# Mutating a minibinder against a polymerase nucleotidyl transferase domain

The target is a polymerase nucleotidyl transferase domain-containing protein from the Microgenomates group.

Target sequence: MIVNPFEPELIDKMSQVLKKNDVVYAGIFGSYAKNMQKNESDIDLLIEFNPHKRKTLFDMEDIQYELQNIFNKKVDLVTKNSLNKYIKNEIENSVKVIYG

Starting binder sequence: SKEKLKEKKIKSMEPENAFGDEPKASEKIDSPEDHLKYFKKFYKESVKNIKKYFPLFFSKAFVDKFIRLFTRQYKIRKRLLEKLIKKLNQ

Computed backbone of the complex, before any changes:
């Protein structure tokens, strides 16, 4: 089943998880942002943490796990400031901002 | 000190530091294809260094989990770069 991650109730649940984990920017990119998703498609999120909070790959895994429970889909996170410029520019051309 | 070395390893687990040693433009990597080749080498060296040095401070279970998380991020970033290369070659 294809989930609609832009449904307001799902946006609210996702935003609560992200904000409690010190995420100050979030956007959906990839197939779901381009409306090209298939049943097997992962949900791709671009995030930024509060720069004054120490966050690691362990925190990213915790967030991915919580979001996967909300969407019943694999959720892949990447952080905006840790991307090389080629990938960053490509993502930013298609991202649908949730907040930030 | 041993405490300072451990803190340095913890800091290297932050996303901006774990992938902060990617090629810079000044290293004559002018294309996504060349960046992909370097990124694969970077991953192999990073895992090798994690396996060599992290066990000095962390349990085997912790190190194995961190390697899995690092590898997941590598695969996501590799996939994104590969898609960009394919788009540019069309």
């Amino acid at each position: 089943m294809i989930v609609n991650p832009f449904e307001p109730e799902l946006i609210d649940k996702m935003s609560q998880v992200l904000k409690k984990n010190d995420v100050v920017y979030a956007g959906i990119f990839g197939s779901y942002a381009k409306n090209m998703q298939k049943n097997e498609s992962d949900i791709d999120l671009l995030i930024e943490f509060n720069p004054h909070k120490r966050k690691t790959l362990f925190d990213m895994e915790d967030i991915q796990y919580e979001l996967q429970n909300i969407f019943n889909k694999k959720v892949d996170l990447v952080t905006k400031n840790s991307l090389n410029k080629y990938i960053k520019n490509e993502i930013e051309n298609s991202v649908k901002v949730i907040y930030g | 000190s041993k405490e300072k070395l451990k803190e340095k390893k913890i800091k290297s687990m932050e996303p901006e530091n774990a992938f902060g040693d990617e090629p810079k433009a000044s290293e004559k990597i002018d294309s996504p294809e060349d960046h992909l080749k370097y990124f694969k080498k970077f991953y192999k060296e990073s895992v090798k260094n994690i396996k060599k040095y992290f066990p000095l401070f962390f349990s085997k279970a912790f190190v194995d989990k961190f390697i899995r998380l690092f590898t997941r991020q590598y695969k996501i970033r590799k996939r994104l770069l590969e898609k960009l290369i394919k788009k540019l070659n069309q």

All structures and binding effects described here are computed predictions, not measurements.

## 1. F62Y

The F62Y variant's predicted affinity for the target is maintained. Binder position 62, in helix 4, rests against target F58 as either phenylalanine or tyrosine. The aromatic ring probably supplies the contact, and the added hydroxyl finds no partner on the target. The starting design remains the template, meaning the best design so far, on which each round builds.

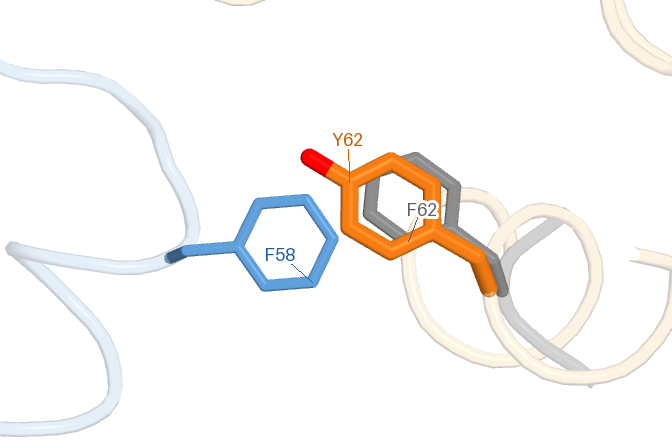
F62Y beside target F58, with the old side chain in gray, the new one in orange and the target in blue. Dashes in these pictures mark polar contacts in a single prediction; the discussion ignores those that don't recur across predictions.

## 2. P15V

Variant P15V shows no change in predicted affinity. In binder helix 2, P15 lies against target T56, L57, M60 and T79. Valine gives up L57 but reaches F49 and K55, and its backbone, which unlike proline's has an amide hydrogen, bonds to that of K55. Binder A18 picks up L57. The two compact, nonpolar side chains seem to suit this site about equally, and the template is unchanged.

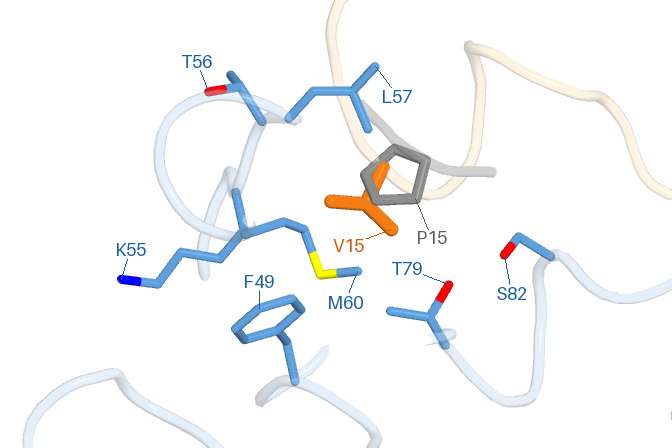
P15V among target F49, K55, T56, L57, M60, T79 and S82.

## 3. R79K, L84M and K87L

Together, R79K, L84M and K87L appear to have no effect on predicted binding. All lie in binder helix 4. K79 keeps the salt bridge to target D76 and exchanges D44 for D42, so a positive charge still faces this acidic patch. M84 retains target Y86 but loses E90, and L87 only grazes E90, where lysine formed a salt bridge. The E90 contacts may contribute little, although offsetting effects are possible. None of these mutations is kept.

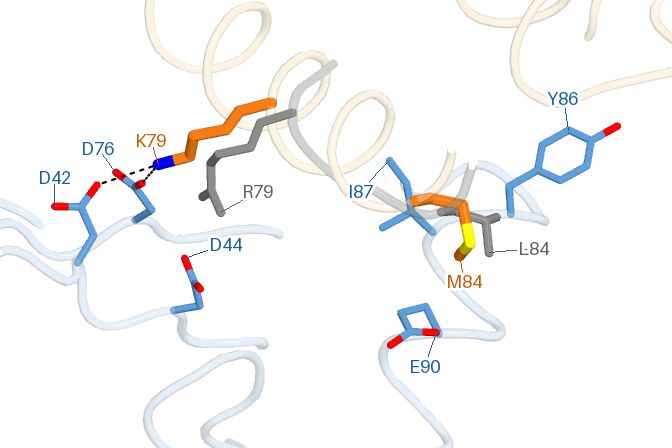
L84M and R79K with target D42, D44, D76, Y86, I87 and E90.

## 4. L69V

Predicted binding to the target improves after L69V. Valine, in binder helix 4, meets the same target residues as leucine: L57, F58 and E61. Nearby, binder A18 gains contact with target L57, and binder Q73 with target M60. The shorter side chain may let the surrounding binder surface settle closer to this largely hydrophobic target helix. The L69V variant becomes the template.

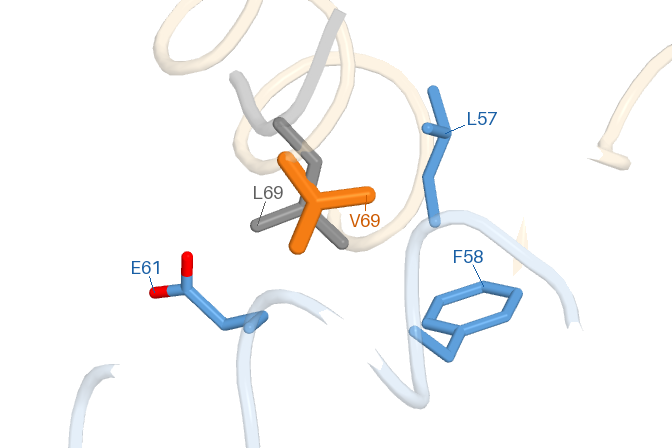
L69V against target L57, F58 and E61.

## 5. E14I

Once E14I is introduced, the design is predicted to bind much more weakly. E14, in the loop after binder helix 1, forms a salt bridge with target R54. Isoleucine cannot, and instead touches target F58 and takes over the backbone hydrogen bond to L57 from binder M13. M13 also loses target T56, binder E7 loses R54, and binder E16 moves onto target F49 and K55.

The segment seems to slip by one residue, suggesting that glutamate helps hold it in register. The template keeps E14.

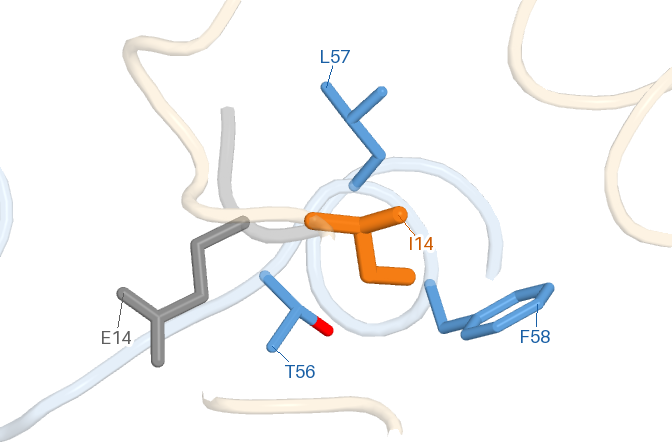
E14I near target T56, L57 and F58, with the old binder laid onto the new pose.

## 6. L81Y

The L81Y variant's computed affinity stays level with the template's. In binder helix 4, the larger tyrosine keeps leucine's contact with target I87 and extends to N84. Meanwhile, binder H35 loses its close fit against target N84, and binder P32 separates from target Y86. The ring may simply trade one set of contacts for another, and it is not retained.

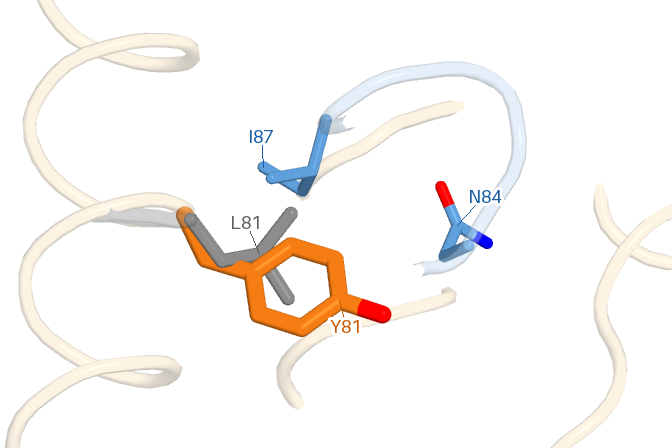
L81Y beside target N84 and I87.

## 7. K24A

Variant K24A brings no change in modelled affinity. Neither lysine nor alanine at this position in binder helix 2 makes a lasting contact with the target, which probably explains why removing the charge matters so little. The template stays as it is.

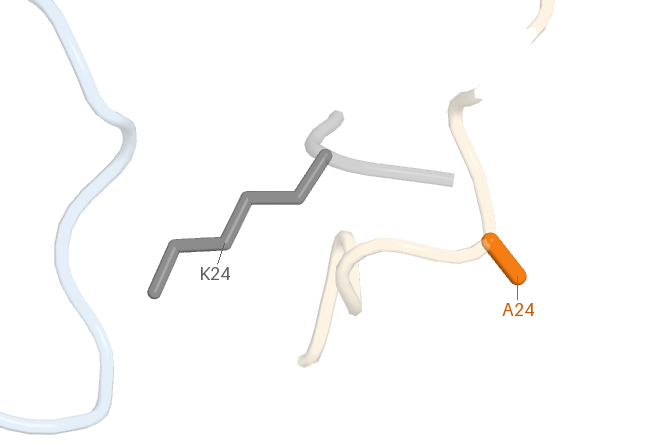
K24A, with the old binder laid onto the new pose and no target residue close enough to show.

## 8. E7D

E7D appears to leave predicted binding unaffected. Aspartate is one methylene shorter than glutamate, yet it preserves the salt bridge from binder helix 1 to target R54. The long, flexible arginine can presumably accommodate either acid. The template retains E7.

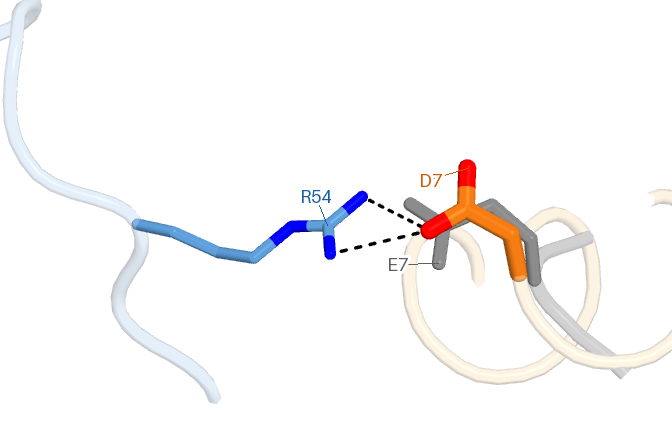
E7D facing target R54.

## 9. H35L, K65R and V69A

Binding after H35L, K65R and V69A is predicted to be unchanged. In binder helix 3, L35 gives up histidine's hydrogen bond to target N84 but lies against N84 and Y86. In helix 4, R65 stays on target F58 and adds a salt bridge to D62. A69 keeps target L57 and E61 but no longer reaches F58, which binder M13 now touches.

The contacts that binder A18 and Q73 gained in round 4 disappear. Either they matter little or the new contacts compensate. The set is not carried forward.

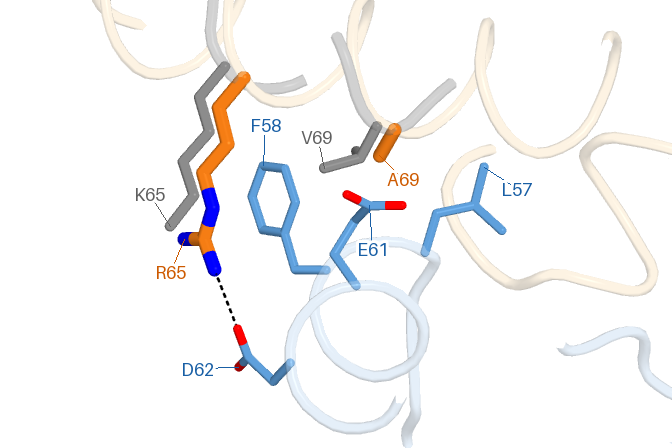
V69A and K65R with target L57, F58, E61 and D62.

## 10. E7R

With E7R in place, the binder is predicted to be neither tighter nor weaker. Reversing the charge removes the salt bridge to target R54, and arginine finds no stable alternative partner. Together with E7D, this suggests that the bridge from binder position 7 is dispensable, and that its loss alone does not explain round 5. The template is unchanged.

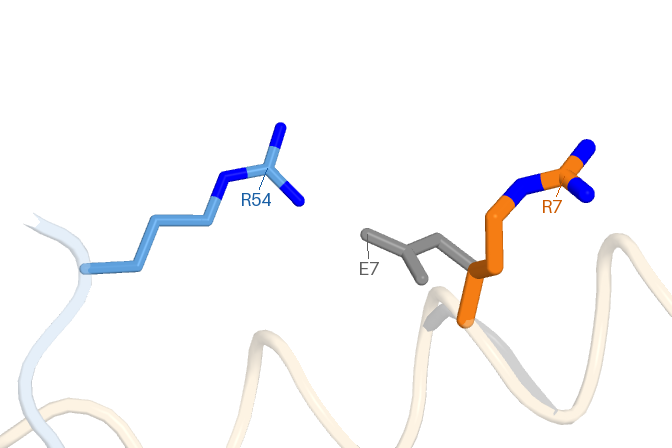
E7R near target R54.

## 11. I76A

The I76A variant's predicted affinity decreases sharply. I76, in binder helix 4, sits against target D76, which alanine hardly reaches. One helical turn away, binder R72 loses its contact with target Q64 and its hydrogen bonds to Q68 and the V75 backbone. New contacts from binder K83 to target D44 and from binder K87 to target E90 do not make up the difference.

Isoleucine's bulk probably both fills space over the target strand and supports R72. The template keeps I76.

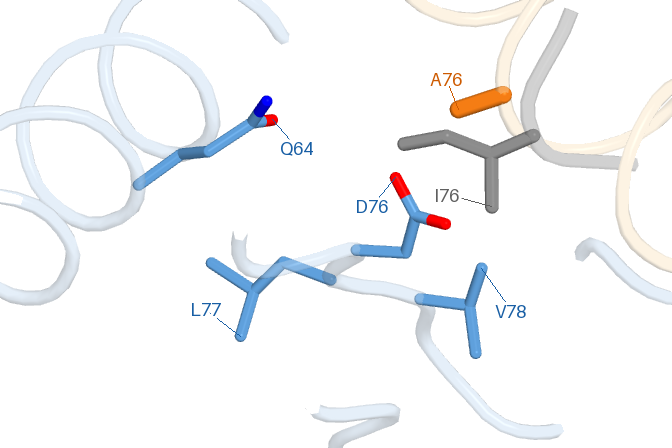
I76A with target Q64, D76, L77 and V78.

## 12. H35Q

Variant H35Q shows a gain in predicted affinity. Histidine, in binder helix 3, hydrogen bonds to target N84, whereas glutamine only brushes N84 and Y86. Binder P23 and E27 now reach target N84 and binder P15 reaches target F49, while binder P32 loses target Y86.

Glutamine's own contacts do not explain the gain. Removing the rigid ring may allow neighboring parts of the binder to approach the target's N84 loop. H35Q joins L69V in the template.

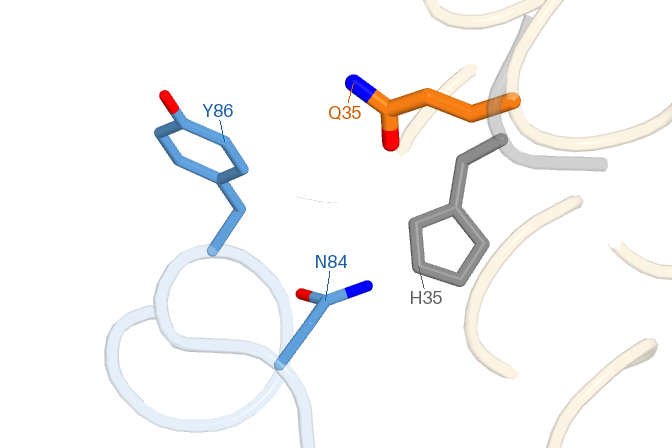
H35Q beside target N84 and Y86.

## 13. P15T, E16D and F66Y

The combination of P15T, E16D and F66Y appears to impair predicted binding severely, and the binder shifts on the target. In helix 2, T15 loses all of proline's contacts, with target F49, T56, L57, M60 and T79. D16 loses glutamate's hydrogen bonds to target T79 and the S82 backbone, along with its contact with N81. Binder M13 and E14 also detach, whereas Y66, in helix 4, stays on target L57 and F58.

A polar residue at 15 or a shorter acid at 16 could release this segment, but neither is tested alone. The template is retained.

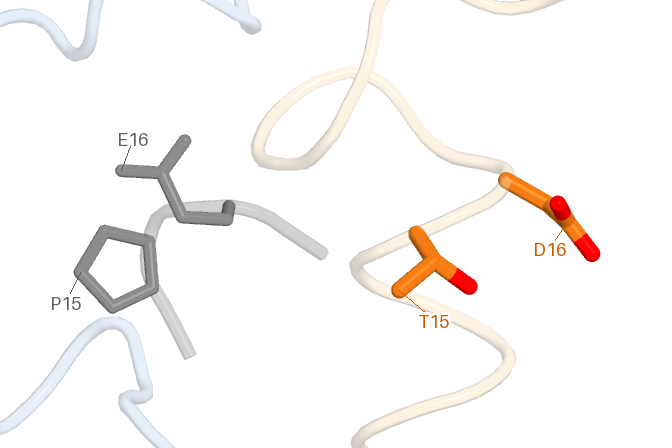
P15T and E16D, with the old binder laid onto the new pose and no target residue close enough to show.

## 14. K2R, P23V and F39L

Modelled binding improves after K2R, P23V and F39L. Binder positions 2 and 39, in helices 1 and 3, have no persistent target contact before or after. In helix 2, P23 touches target N84, whereas V23 lies against S82 and L83. Binder E22 gains a hydrogen bond to N84 and binder S26 moves against it, while binder E27 leaves target N84 and K85.

Replacing proline may let helix 2 fit this loop better, but indirect effects of the other mutations cannot be excluded. All three enter the template.

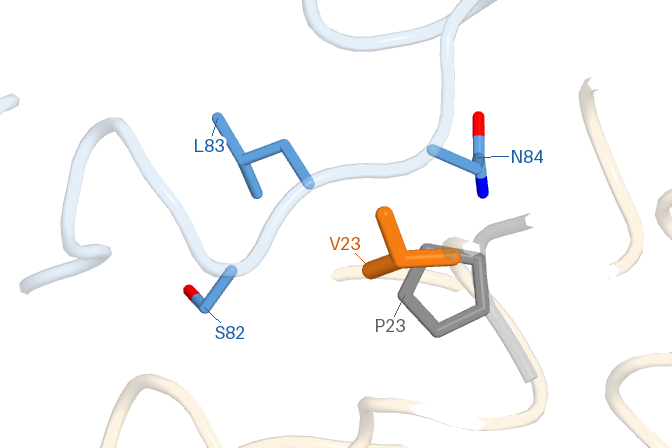
P23V with target S82, L83 and N84.

## 15. P15V, S26P and F66Y

Once P15V, S26P and F66Y are introduced, the binder's expected affinity is about the same. V15 keeps proline's contacts and again forms a backbone hydrogen bond with target K55. P26, in binder helix 2, loses serine's contacts with target N84 and K85, including the hydrogen bonding to K85. Y66 preserves the contacts with target L57 and F58.

Tyrosine is tolerated here, which points toward P15T or E16D as the source of the loss in round 13. The template does not change.

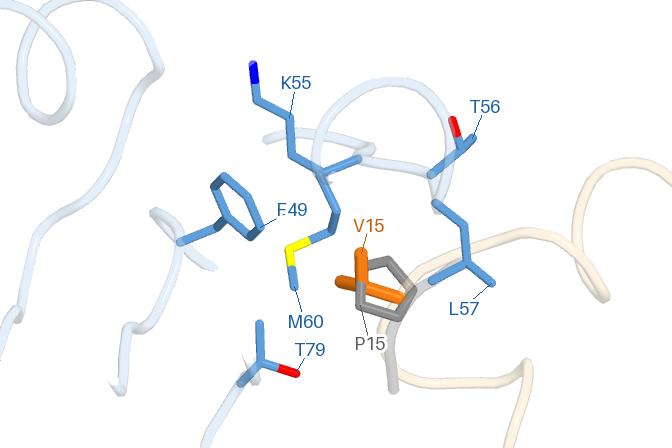
P15V among target F49, K55, T56, L57, M60 and T79.

## 16. E7I, P32D and K87I

The predicted affinity of the variant with E7I, P32D and K87I falls steeply. I7 loses the salt bridge to target R54, and D32, in binder helix 3, loses proline's contact with target Y86. I87 touches target E90 but cannot pair with its charge. Binder E22 and S26 also lose hydrogen bonds to target N84 and K85.

The salt bridges from binder positions 7 and 87 were each lost earlier without evident cost. P32D is therefore a plausible cause, putting a charge where a nonpolar ring met Y86, but this round does not isolate it. The template is kept.

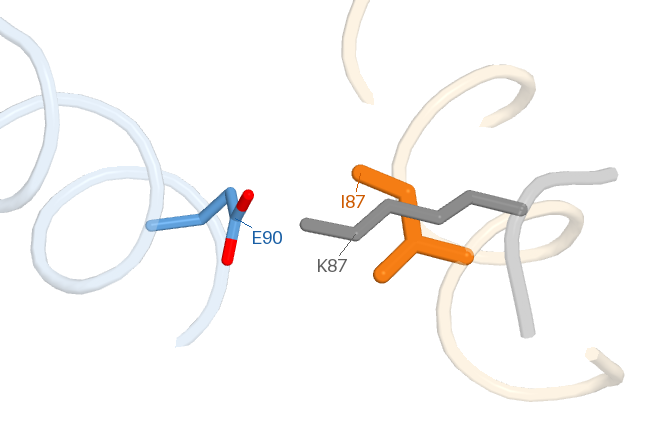
K87I beside target E90.

## 17. Q35N

Variant Q35N gives no change in computed affinity. In the template, binder Q35 now rests against target N84 and Y86, and the shorter asparagine retains only Y86. The backbone of binder D30 gains a hydrogen bond to Y86, while binder S26 loses its close fit against target K85. Either amide seems adequate, and Q35 stays.

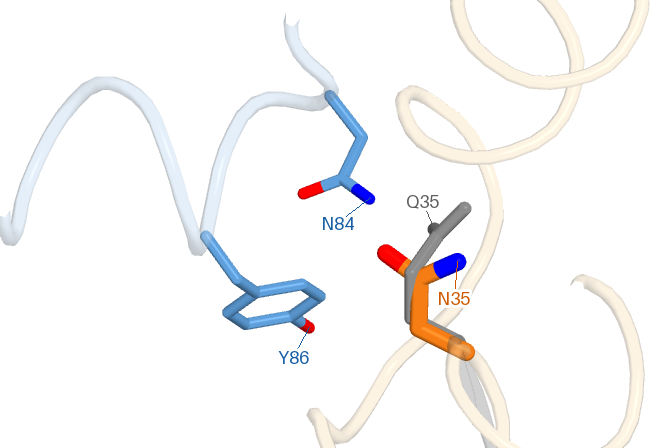
Q35N beside target N84 and Y86.

## The final design and what the predictions favor

The best design is the template from round 14, carrying K2R, P23V, H35Q, F39L and L69V. It is predicted to bind far better than the starting design, and its interface is modelled with confidence.

Final binder sequence: SREKLKEKKIKSMEPENAFGDEVKASEKIDSPEDQLKYLKKFYKESVKNIKKYFPLFFSKAFVDKFIRVFTRQYKIRKRLLEKLIKKLNQ

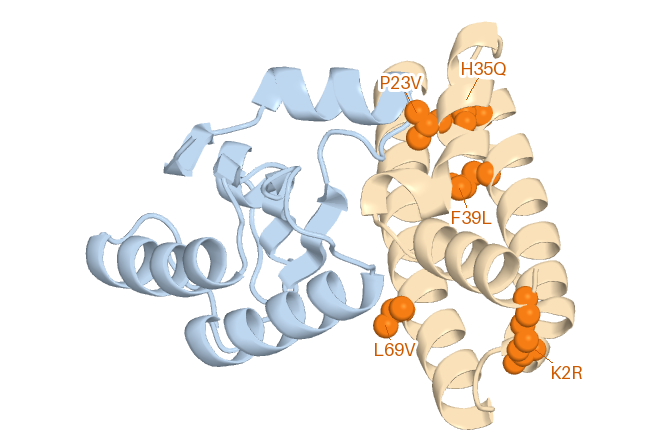
The final complex, with the target in pale blue, the binder in pale orange and the side chains that differ from the start as orange spheres.

Against target L57 and F58, the predictions favor a hydrophobic binder face, with aromatic residues at 62 and 66 and valine in preference to leucine at 69. Beside it, they favor glutamate at binder 14, paired with target R54, and a compact nonpolar residue, proline or valine, at 15.

Over target D76, the models favor the bulk of binder I76. It is flanked by R72 and a basic residue at 79, which pair with the target's acidic side chains. Binder L80 and L81 cover target I87, although position 80 is never varied.

Around target S82 to Y86, the predictions favor an amide over histidine at binder 35. V23 also lies here, but its benefit is seen only alongside K2R and F39L. Binder position 24 and the salt bridge from position 7 appear to matter little.

The clearest changes to avoid are E14I and I76A, each predicted to weaken binding greatly on its own. P15T, E16D and P32D also warrant caution, although each is seen only in combination.